Q: The target is glutamate synthase alpha subunit C-terminal domain-containing protein: MKEAIINADRAHYRLLNEMVHRALAEGAKRIILENVAGQRYIGDGLKGEDIEIVIRGTPGNDLAAFMDGPRIVVEGNAQDGVGNTMNRGEVIIYGDAGDILGYSMRGGRIFVRGNVGYRVGIHMKAYKDLFPVVIAGGGAKDFLGEYMAGGLLVVLGLDKGNDELVGDFVGTGMHGGSIFIRGEVDGGTLGKEVKIARPDEDDMTLLHRYLSDFCRYFDVNLEEILREPFLKLYPYTHRPYGRLYAY

The starting minibinder is: MKPVEEMDIDEAIEEQAELFSKLFNEGKLTDEELDILRQLLNRRAELDPDFAELLEYIGFDPLFEDN

The predicted pose of the binder on its target:
């Protein structure tokens, strides 16, 4: 596997992304970005499988926007808009991430070991044969899964103790997809459009598949995670915002 | 490419993704390509009111300012 190491120290986000594209054009399959400090748009619009970008430091907003195939590993924290409109690939974040993670995501998967911010999973949807997946290891803030139309959104609450797993307004405007929360939620925190149920056998098979990978990436015990019951949140049959939102 | 005003949201997203790939592969967009990108963002905001709100929050303004 050809590997490139790029020093991002004080590089403008345009130069950094250009250097990534150049390394790929020269045949690199694994790119290590060192000293990343807030550069925006890393990996945006990249296509191709068998490509891995490892980020040492903190990428800026819109990491992996429109990404279609590559794998990005962030050893620390990320910021807002991770995976904006992503189609394929993976983003693996060992720290925390910010707001609107997975916005309009159509496929691929985003796994965060830590906490995520506000409006995570907003407008997530399935597209063609794609299926978007977001798993937060910690907790989330208000508006989790807002306007969600498809895909899988999971909050595990690892290391939360008595802290809240999610904020208010969970699933507001939701009209497709599923949200799974490990633990309990106050019914008063849910959006009007949301029902609660226990996961069925198919749900647990689906969860097991993605949680196996999550646990492998983060060295977390899958059996311990599965010992706690999950709640499934899914939409009522009506569509409160009409037919303007297509799947 | 069909006129932006005739695109559905998935078509606009796909065209936007192509321009992003070009921008970071070549380091810049032409003035015409920037204008198309702006039209695509506006089209998405027309088709998705929440995108319009979020665009102001995250914003792609640096792409236009730094070209």
């Amino acid at each position: 596997m050809k590997e490139a190491i790029i020093n991002a120290d004080r590089a403008h986000y345009r130069l950094l992304n250009e250097m990534v594209h150049r390394a790929l054009a020269e045949g690199a399959k694994r790119i290590i970005l060192e000293n990343v400090a807030g550069q925006r748009y890393i990996g945006d619009g990249l296509k191709g499988e068998d490509i891995e970008i490892v980020i040492r430091g903190t990428p800026g907003n819109d990491l992996a926007a429109f990404m279609d195939g590559p794998r990005i590993v962030v050893e620390g924290n990320a910021q807002d808009g991770v995976g904006n409109t992503m189609n394929r690939g993976e983003v693996i974040i060992y720290g925390d991430a910010g707001d609107i993670l997975g916005y309009s995501m159509r496929g691929g998967r985003i796994f965060v070991r830590g906490n995520v911010g506000y409006r995570v999973g907003i407008h997530m949807k399935a597209y063609k044969d794609l299926f978007p997946v977001v798993i937060a290891g910690g907790g989330a803030k208000d508006f989790l899964g807002e306007y969600m139309a498809g895909g899988l959104l999971v909050v595990l609450g690892l290391d939360k103790g008595n802290d809240e797993l999610v904020g208010d307004f969970v699933g507001t405007g939701m009209h497709g997809g599923s949200i799974f929360i490990r633990g309990e939620v106050d019914g008063g925190t849910l959006g009007k459009e949301v029902k609660i149920a226990r996961p069925d056998e198919d749900d647990m098979t689906l969860l097991h598949r993605y949680l196996s990978d999550f646990c492998r990436y983060f060295d977390v015990n899958l059996e311990e995670i599965l010992r706690e019951p999950f709640l499934k949140l899914y939409p009522y049959t009506h569509r409160p915002y009409g037919r303007l939102y297509a799947y | 490419m069909k006129p932006v005003e005739e695109m559905d949201i998935d078509e606009a997203i796909e065209e936007q993704a192509e321009l992003f790939s070009k921008l970071f592969n070549e380091g810049k967009l032409t003035d015409e390509e920037l204008d198309i990108l702006r039209q695509l963002l506006n089209r998405r905001a027309e088709l998705d009111p929440d995108f319009a709100e979020l665009l102001e929050y995250i914003g792609f303004d640096p792409l236009f300012e730094d070209n």

A: All structures and binding outcomes here are predictions from modelled interfaces, not measurements.

Q: Binder L63, in helix 4, rests against target Y13 and Y41 and makes a backbone hydrogen bond to R14. What happens to affinity with L63->T?

A: Predicted affinity falls sharply, and no reliable pose emerges. Threonine probably cannot match leucine's fit against the tyrosines. The starting design remains the template, our best so far.

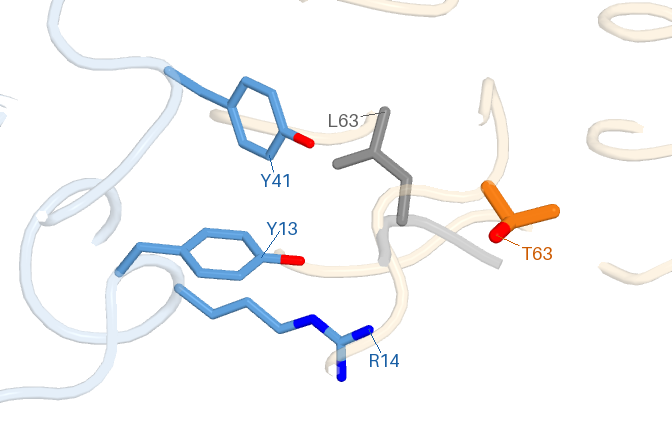
L63->T, with the old side chain gray, the new one orange, and target Y13, R14 and Y41 blue. Dashes in these pictures mark polar contacts in a single prediction; a bond that most other predictions lack is treated as absent in the text.

Q: Binder R44 in helix 2 grazes target F66, T85, Y103 and S104, while binder F51 in helix 3 leans on target Y103. Should R44->N, F51->L and L63->V together bind worse than the template?

A: Yes, the prediction is worse. The pose is uncertain, and no single substitution can be blamed.

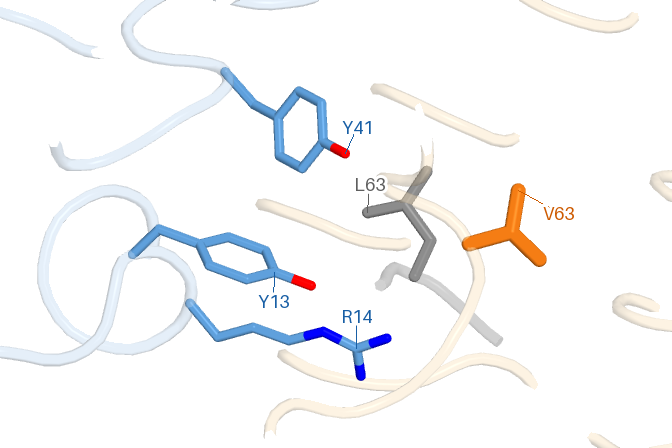
L63->V laid onto the template's pose, near target Y13, R14 and Y41.

Q: Binder I13 in helix 1 contacts target F66 and T85, its loop residue G27 brushes target R14, and its L47 in helix 2 has no steady contact. Would I13->F, G27->N and L47->I improve the template?

A: No, they are a predicted setback, with no dependable pose to explain it.

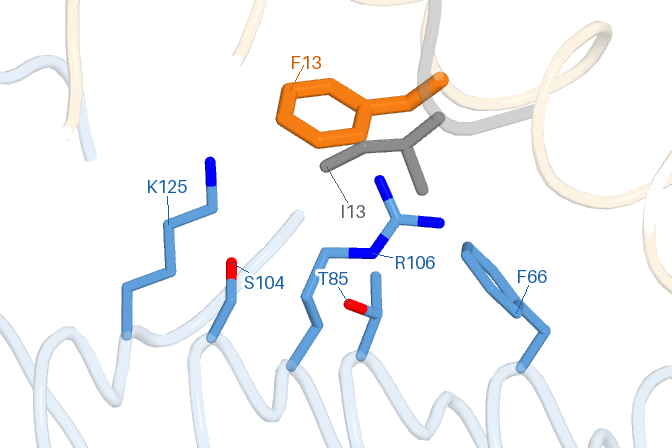
I13->F laid onto the template's pose, near target F66, T85 and R106.

Q: Binder L54, in helix 3, nestles against target I100, Y103 and I122. Would binding suffer with L54->F?

A: Yes, modelled binding suffers. The candidate cannot be placed confidently; the larger ring may fit poorly in this template.

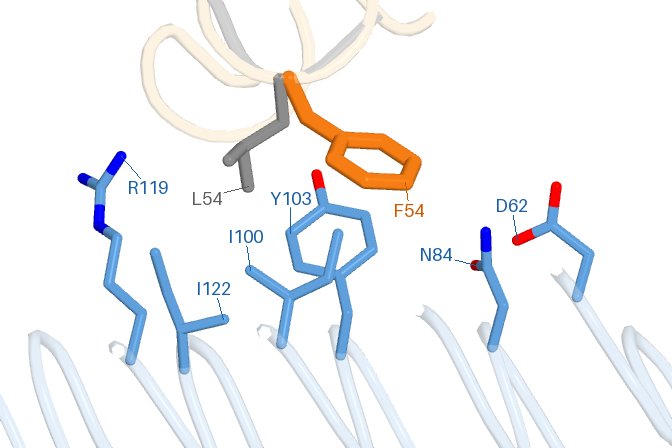
L54->F laid onto the template's pose, among target I100, Y103 and I122.

Q: Binder D50 in helix 3 hydrogen-bonds to target H123 and touches Y147. Binder P62 in helix 4 meets target Y13 through packing and a backbone hydrogen bond. Do D50->Y, L54->F and P62->D impair binding?

A: No, predicted binding improves, and this becomes the template. Binder Y50 lies against target I122 and Y147. Binder D62 keeps the old contacts, adding a salt bridge to target R40 and a hydrogen bond to Y41. Binder F54 only grazes target D62 and N84. Since it hurt alone, one or both of its companions probably supply the gain.

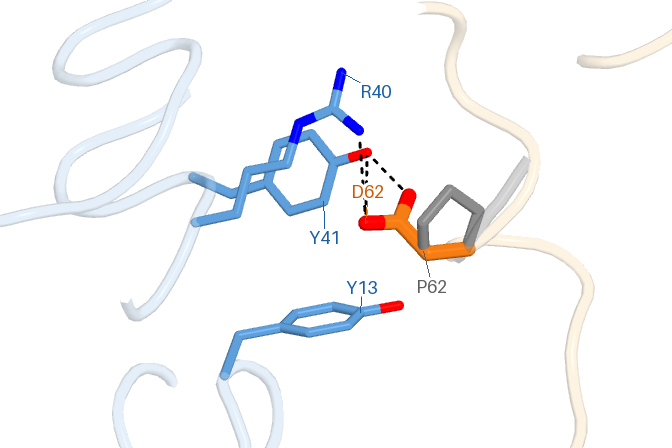
P62->D beside target Y13, R40 and Y41.

Q: In helix 1, binder A17 contacts target F66 and binder L23 brushes target R14. The binder's loop residue D48 hydrogen-bonds to target Y103 and H123. How does a candidate with A17->P, L23->K and D48->E rank?

A: Below the template in predicted binding. Binder P17 still meets target F66, binder K23 has no steady partner, and binder E48 loses the hydrogen bond to target H123. Proline may also strain the helix, but these effects cannot be separated.

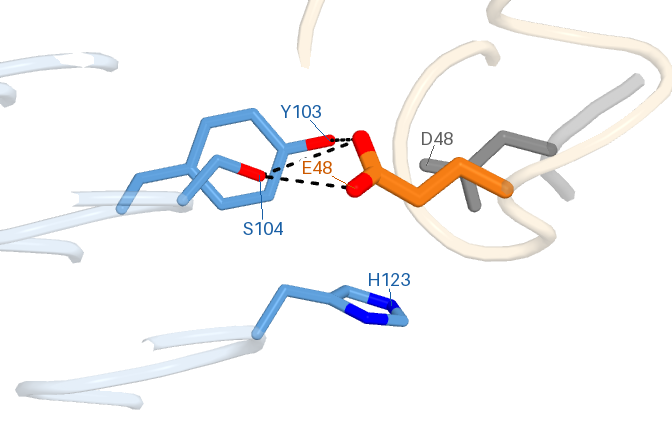
D48->E beside target Y103, S104 and H123.

Q: The binder's terminal N67 has no steady contact in this template. What happens to affinity with N67->R?

A: Computed affinity falls. Arginine finds no partner either, so the contacts do not explain it.

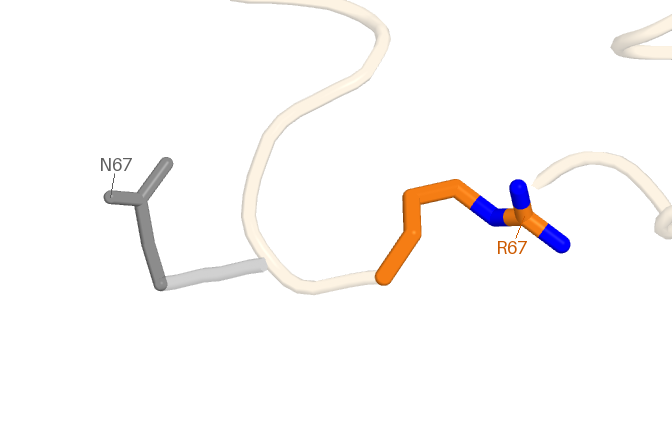
N67->R, with the old binder laid onto the new pose and no target residue close enough to draw.

Q: Binder I13 contacts target F66 and T85, binder F54 skims target D62 and N84, and binder L63 rests on target Y13 and Y41. Should I13->Y, F54->Y and L63->D weaken binding?

A: Yes, the prediction is far worse, without a reliable pose. Putting a charge in leucine's hydrophobic site is one possible cause.

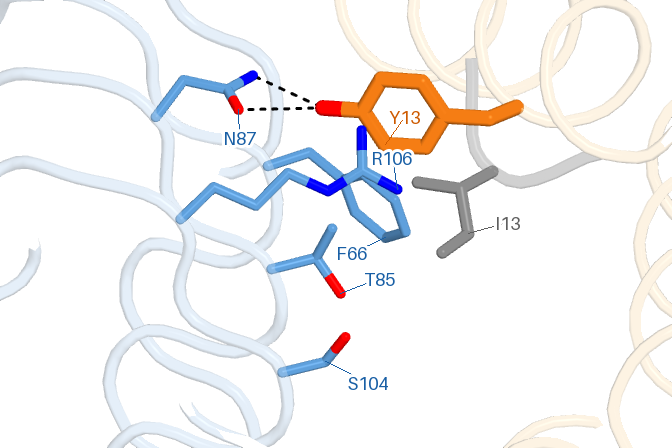
I13->Y near target F66, T85 and R106.

Q: Binder E14, in helix 1, forms a salt bridge with target R106. Would E14->D improve the template?

A: Yes, it is a large predicted improvement and is carried forward. Binder D14 keeps the bridge and hydrogen-bonds to target Y127, while binder D10 gains a bridge to target K125. The shorter side chain seems to position its charge better for this basic patch.

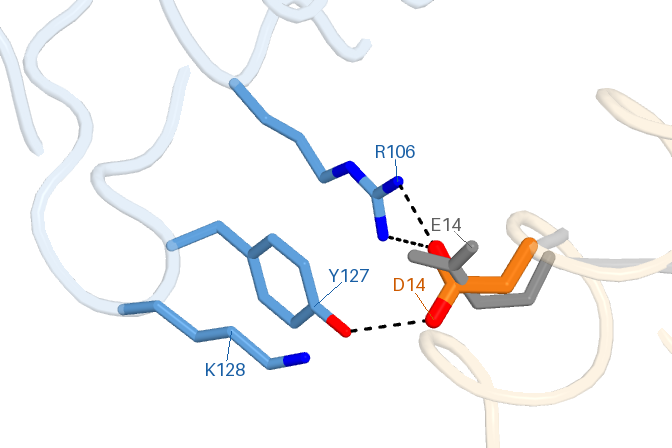
E14->D beside target R106, Y127 and K128.

Q: Along helix 1, binder A17 touches target F66, binder S21 hydrogen-bonds to the target's G45 backbone, and binder F24 sits among target Y13, N17, Y41 and D44. Would binding suffer with A17->L, S21->H and F24->N?

A: Yes, modelled binding suffers greatly, and the pose shifts. Binder L17 and H21 keep their partners, but N24 trades the ring's packing for a hydrogen bond to the target's D44 backbone. That trade is a likely cause, though it is not isolated.

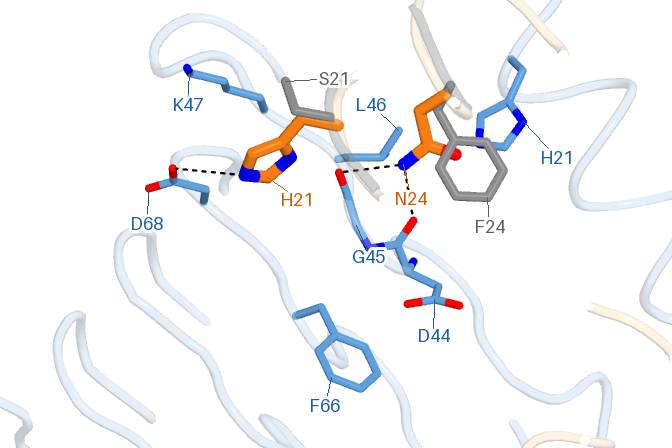
F24->N and S21->H near target D44, G45 and K47, with the old binder laid onto the new pose.

Q: Binder Y50 lies against target I122 and Y147, now hydrogen-bonding to the latter. Does reverting with Y50->D impair binding?

A: Yes, predicted binding is badly impaired, even though aspartate bridges to target R119 and hydrogen-bonds to H123. Aromatic packing appears to be worth more here than those polar contacts.

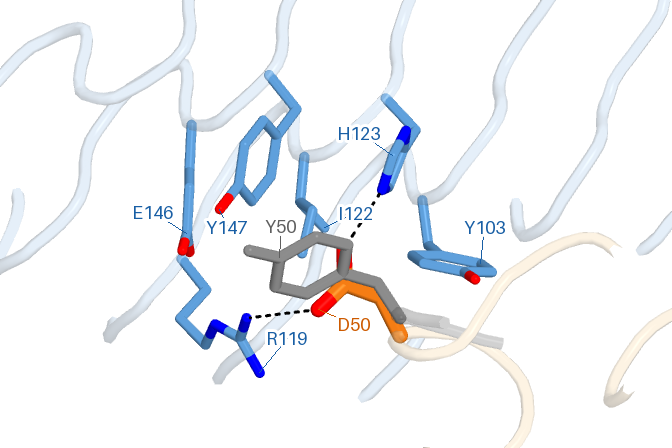
Y50->D among target R119, I122, H123 and Y147.

Q: Binder D14 engages target R106 and Y127, binder R44 grazes target F66, T85 and S104, and binder L63 contacts target Y13, R14 and Y41. Where does a candidate with D14->Q, R44->L and L63->Y rank?

A: Far below the template in the predictions. In a shifted pose, binder Q14 meets target R106 with a hydrogen bond instead of a salt bridge, binder L44 has no steady contact, and binder Y63 retains only target Y41. Lost charge pairing and poorer fit may both contribute.

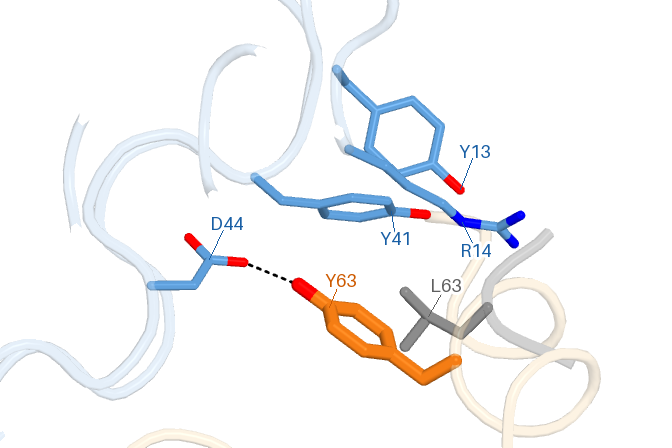
L63->Y near target Y13, R14 and Y41.

Q: Binder F20 in helix 1 leans on target F66, while binder F24 and L63 share target Y13 and Y41. What happens to affinity with F20->H, F24->L and L63->E?

A: Expected affinity drops steeply. Binder H20 adds a hydrogen bond to target D44, and binder L24 keeps its packing partners, but E63 no longer packs against either tyrosine. That loss is a plausible cause.

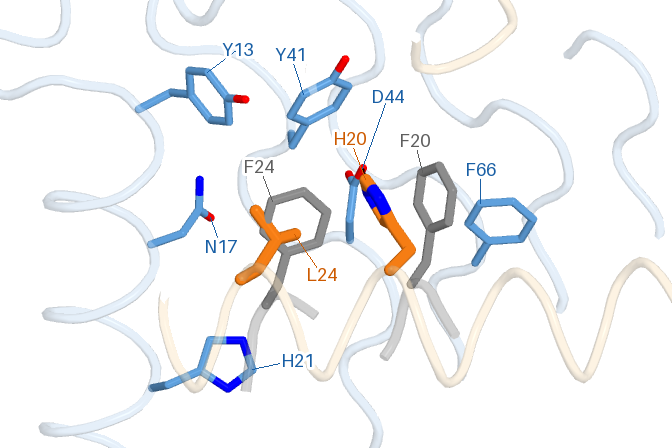
F24->L and F20->H among target Y13, Y41, D44 and F66.

Q: In helix 1, binder Q16 touches target F66, binder E18 bridges to target K47, and binder N25 hydrogen-bonds to target H21. Should a candidate with Q16->Y, E18->W and N25->Q bind worse?

A: Yes, it is predicted to be far worse. Binder Y16 keeps its partner, but W18 loses the bridge and Q25 only brushes target H21. The missing polar contacts probably matter.

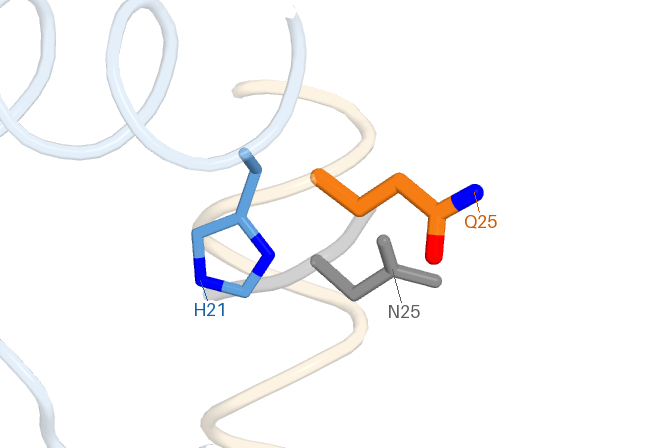
N25->Q beside target H21.

Q: Would F20->H alone, replacing the binder ring that leans on target F66, improve the template?

A: Yes, it is a predicted improvement and joins the template. Histidine keeps that contact and hydrogen-bonds to target D44, apparently suiting a spot between an aromatic ring and an acid. The earlier combination hid this benefit.

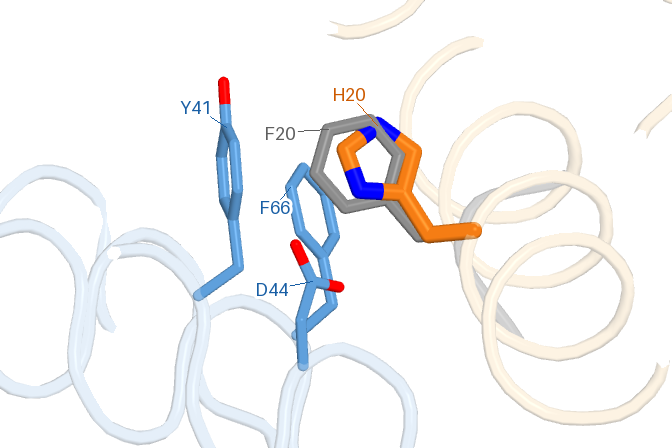
F20->H beside target Y41, D44 and F66.

Q: Binder L63 still rests against target Y13 and Y41. Would binding suffer with L63->S?

A: Yes, computed binding suffers severely. Serine makes only a backbone hydrogen bond to target Y13, again suggesting that leucine's shape and hydrophobicity matter.

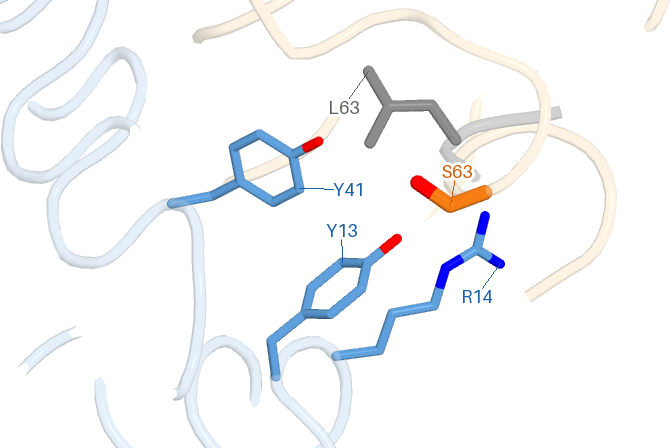
L63->S near target Y13, R14 and Y41.

Q: Binder F51 meets target Y103 through packing and a backbone hydrogen bond. Does F51->H impair binding?

A: Yes, predicted binding is impaired. Histidine still touches and hydrogen-bonds to target Y103, so the contacts offer no clear explanation.

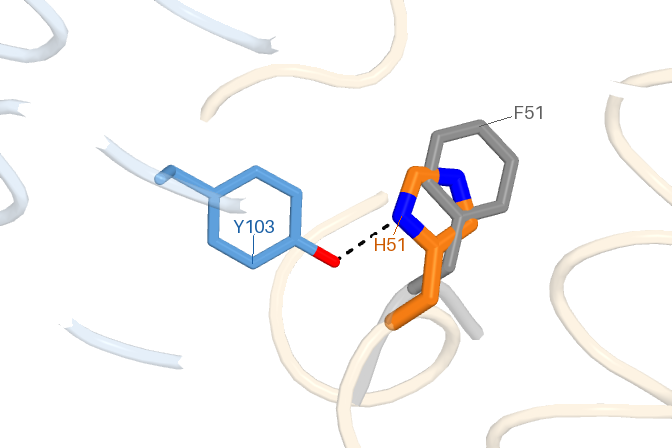
F51->H beside target Y103.

Q: Binder H20 engages target D44 and F66, binder S21 meets target G45, and binder Y50 contacts target I122 and Y147. How does a candidate with H20->F, S21->H and Y50->D rank?

A: Far below the template in modelled binding. Binder F20 loses the bond to target D44, binder H21 reaches target K47, and binder D50 sits near the like charge of target E146. Both reversions were unfavorable in single comparisons, so they may well account for the drop.

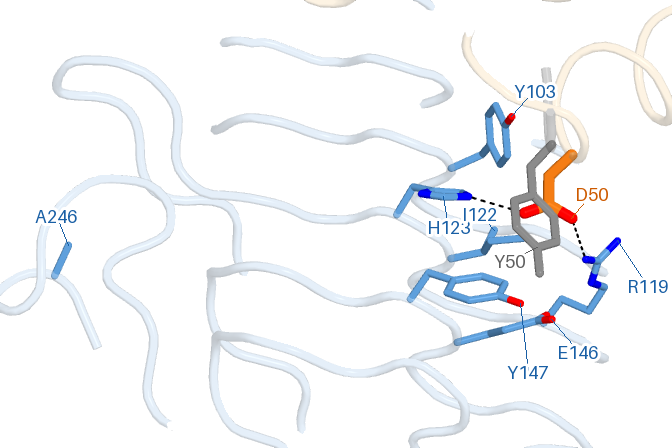
Y50->D among target R119, I122, E146 and Y147.

Q: Which design is best overall?

A: The template carrying E14->D, F20->H, D50->Y, L54->F and P62->D. Its modelled interface is confident, and it is predicted to bind far better than the start. Its sequence is: MKPVEEMDIDEAIDEQAELHSKLFNEGKLTDEELDILRQLLNRRAELDPYFAEFLEYIGFDDLFEDN

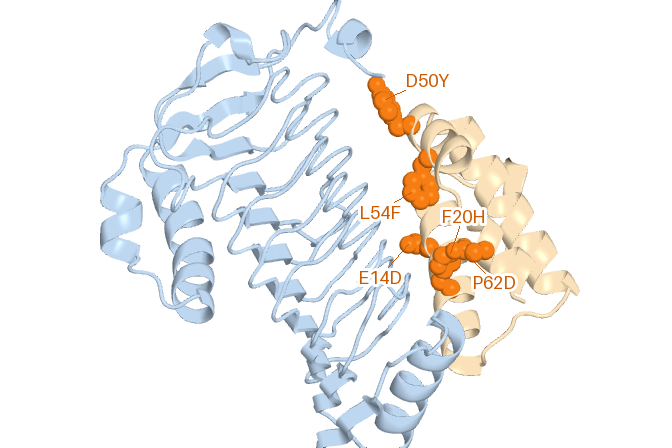
The final complex, with the target pale blue, the binder pale orange, and side chains that differ from the start as orange spheres.

Q: What does this target want from a binder?

A: In helix 1, the predictions favor acids facing basic residues: binder D10 and the short D14 at target R106, and binder E18 at target K47. They favor binder H20 between target D44 and F66. Binder F24 and N25 also look worth keeping, though the evidence for them, as for E18, comes from combined substitutions.

In helix 3, they favor aromatic packing, with binder Y50 against target I122 and Y147, and binder F51 against target Y103. In helix 4, they favor binder L63 against target Y13 and Y41, and probably binder D62 beside target R40.

They argue against aspartate at binder position 50, histidine at 51, and L54->F on its own. Above all, they discourage replacing binder L63: every candidate that does so fares worse, whether the new side chain is smaller, charged or aromatic.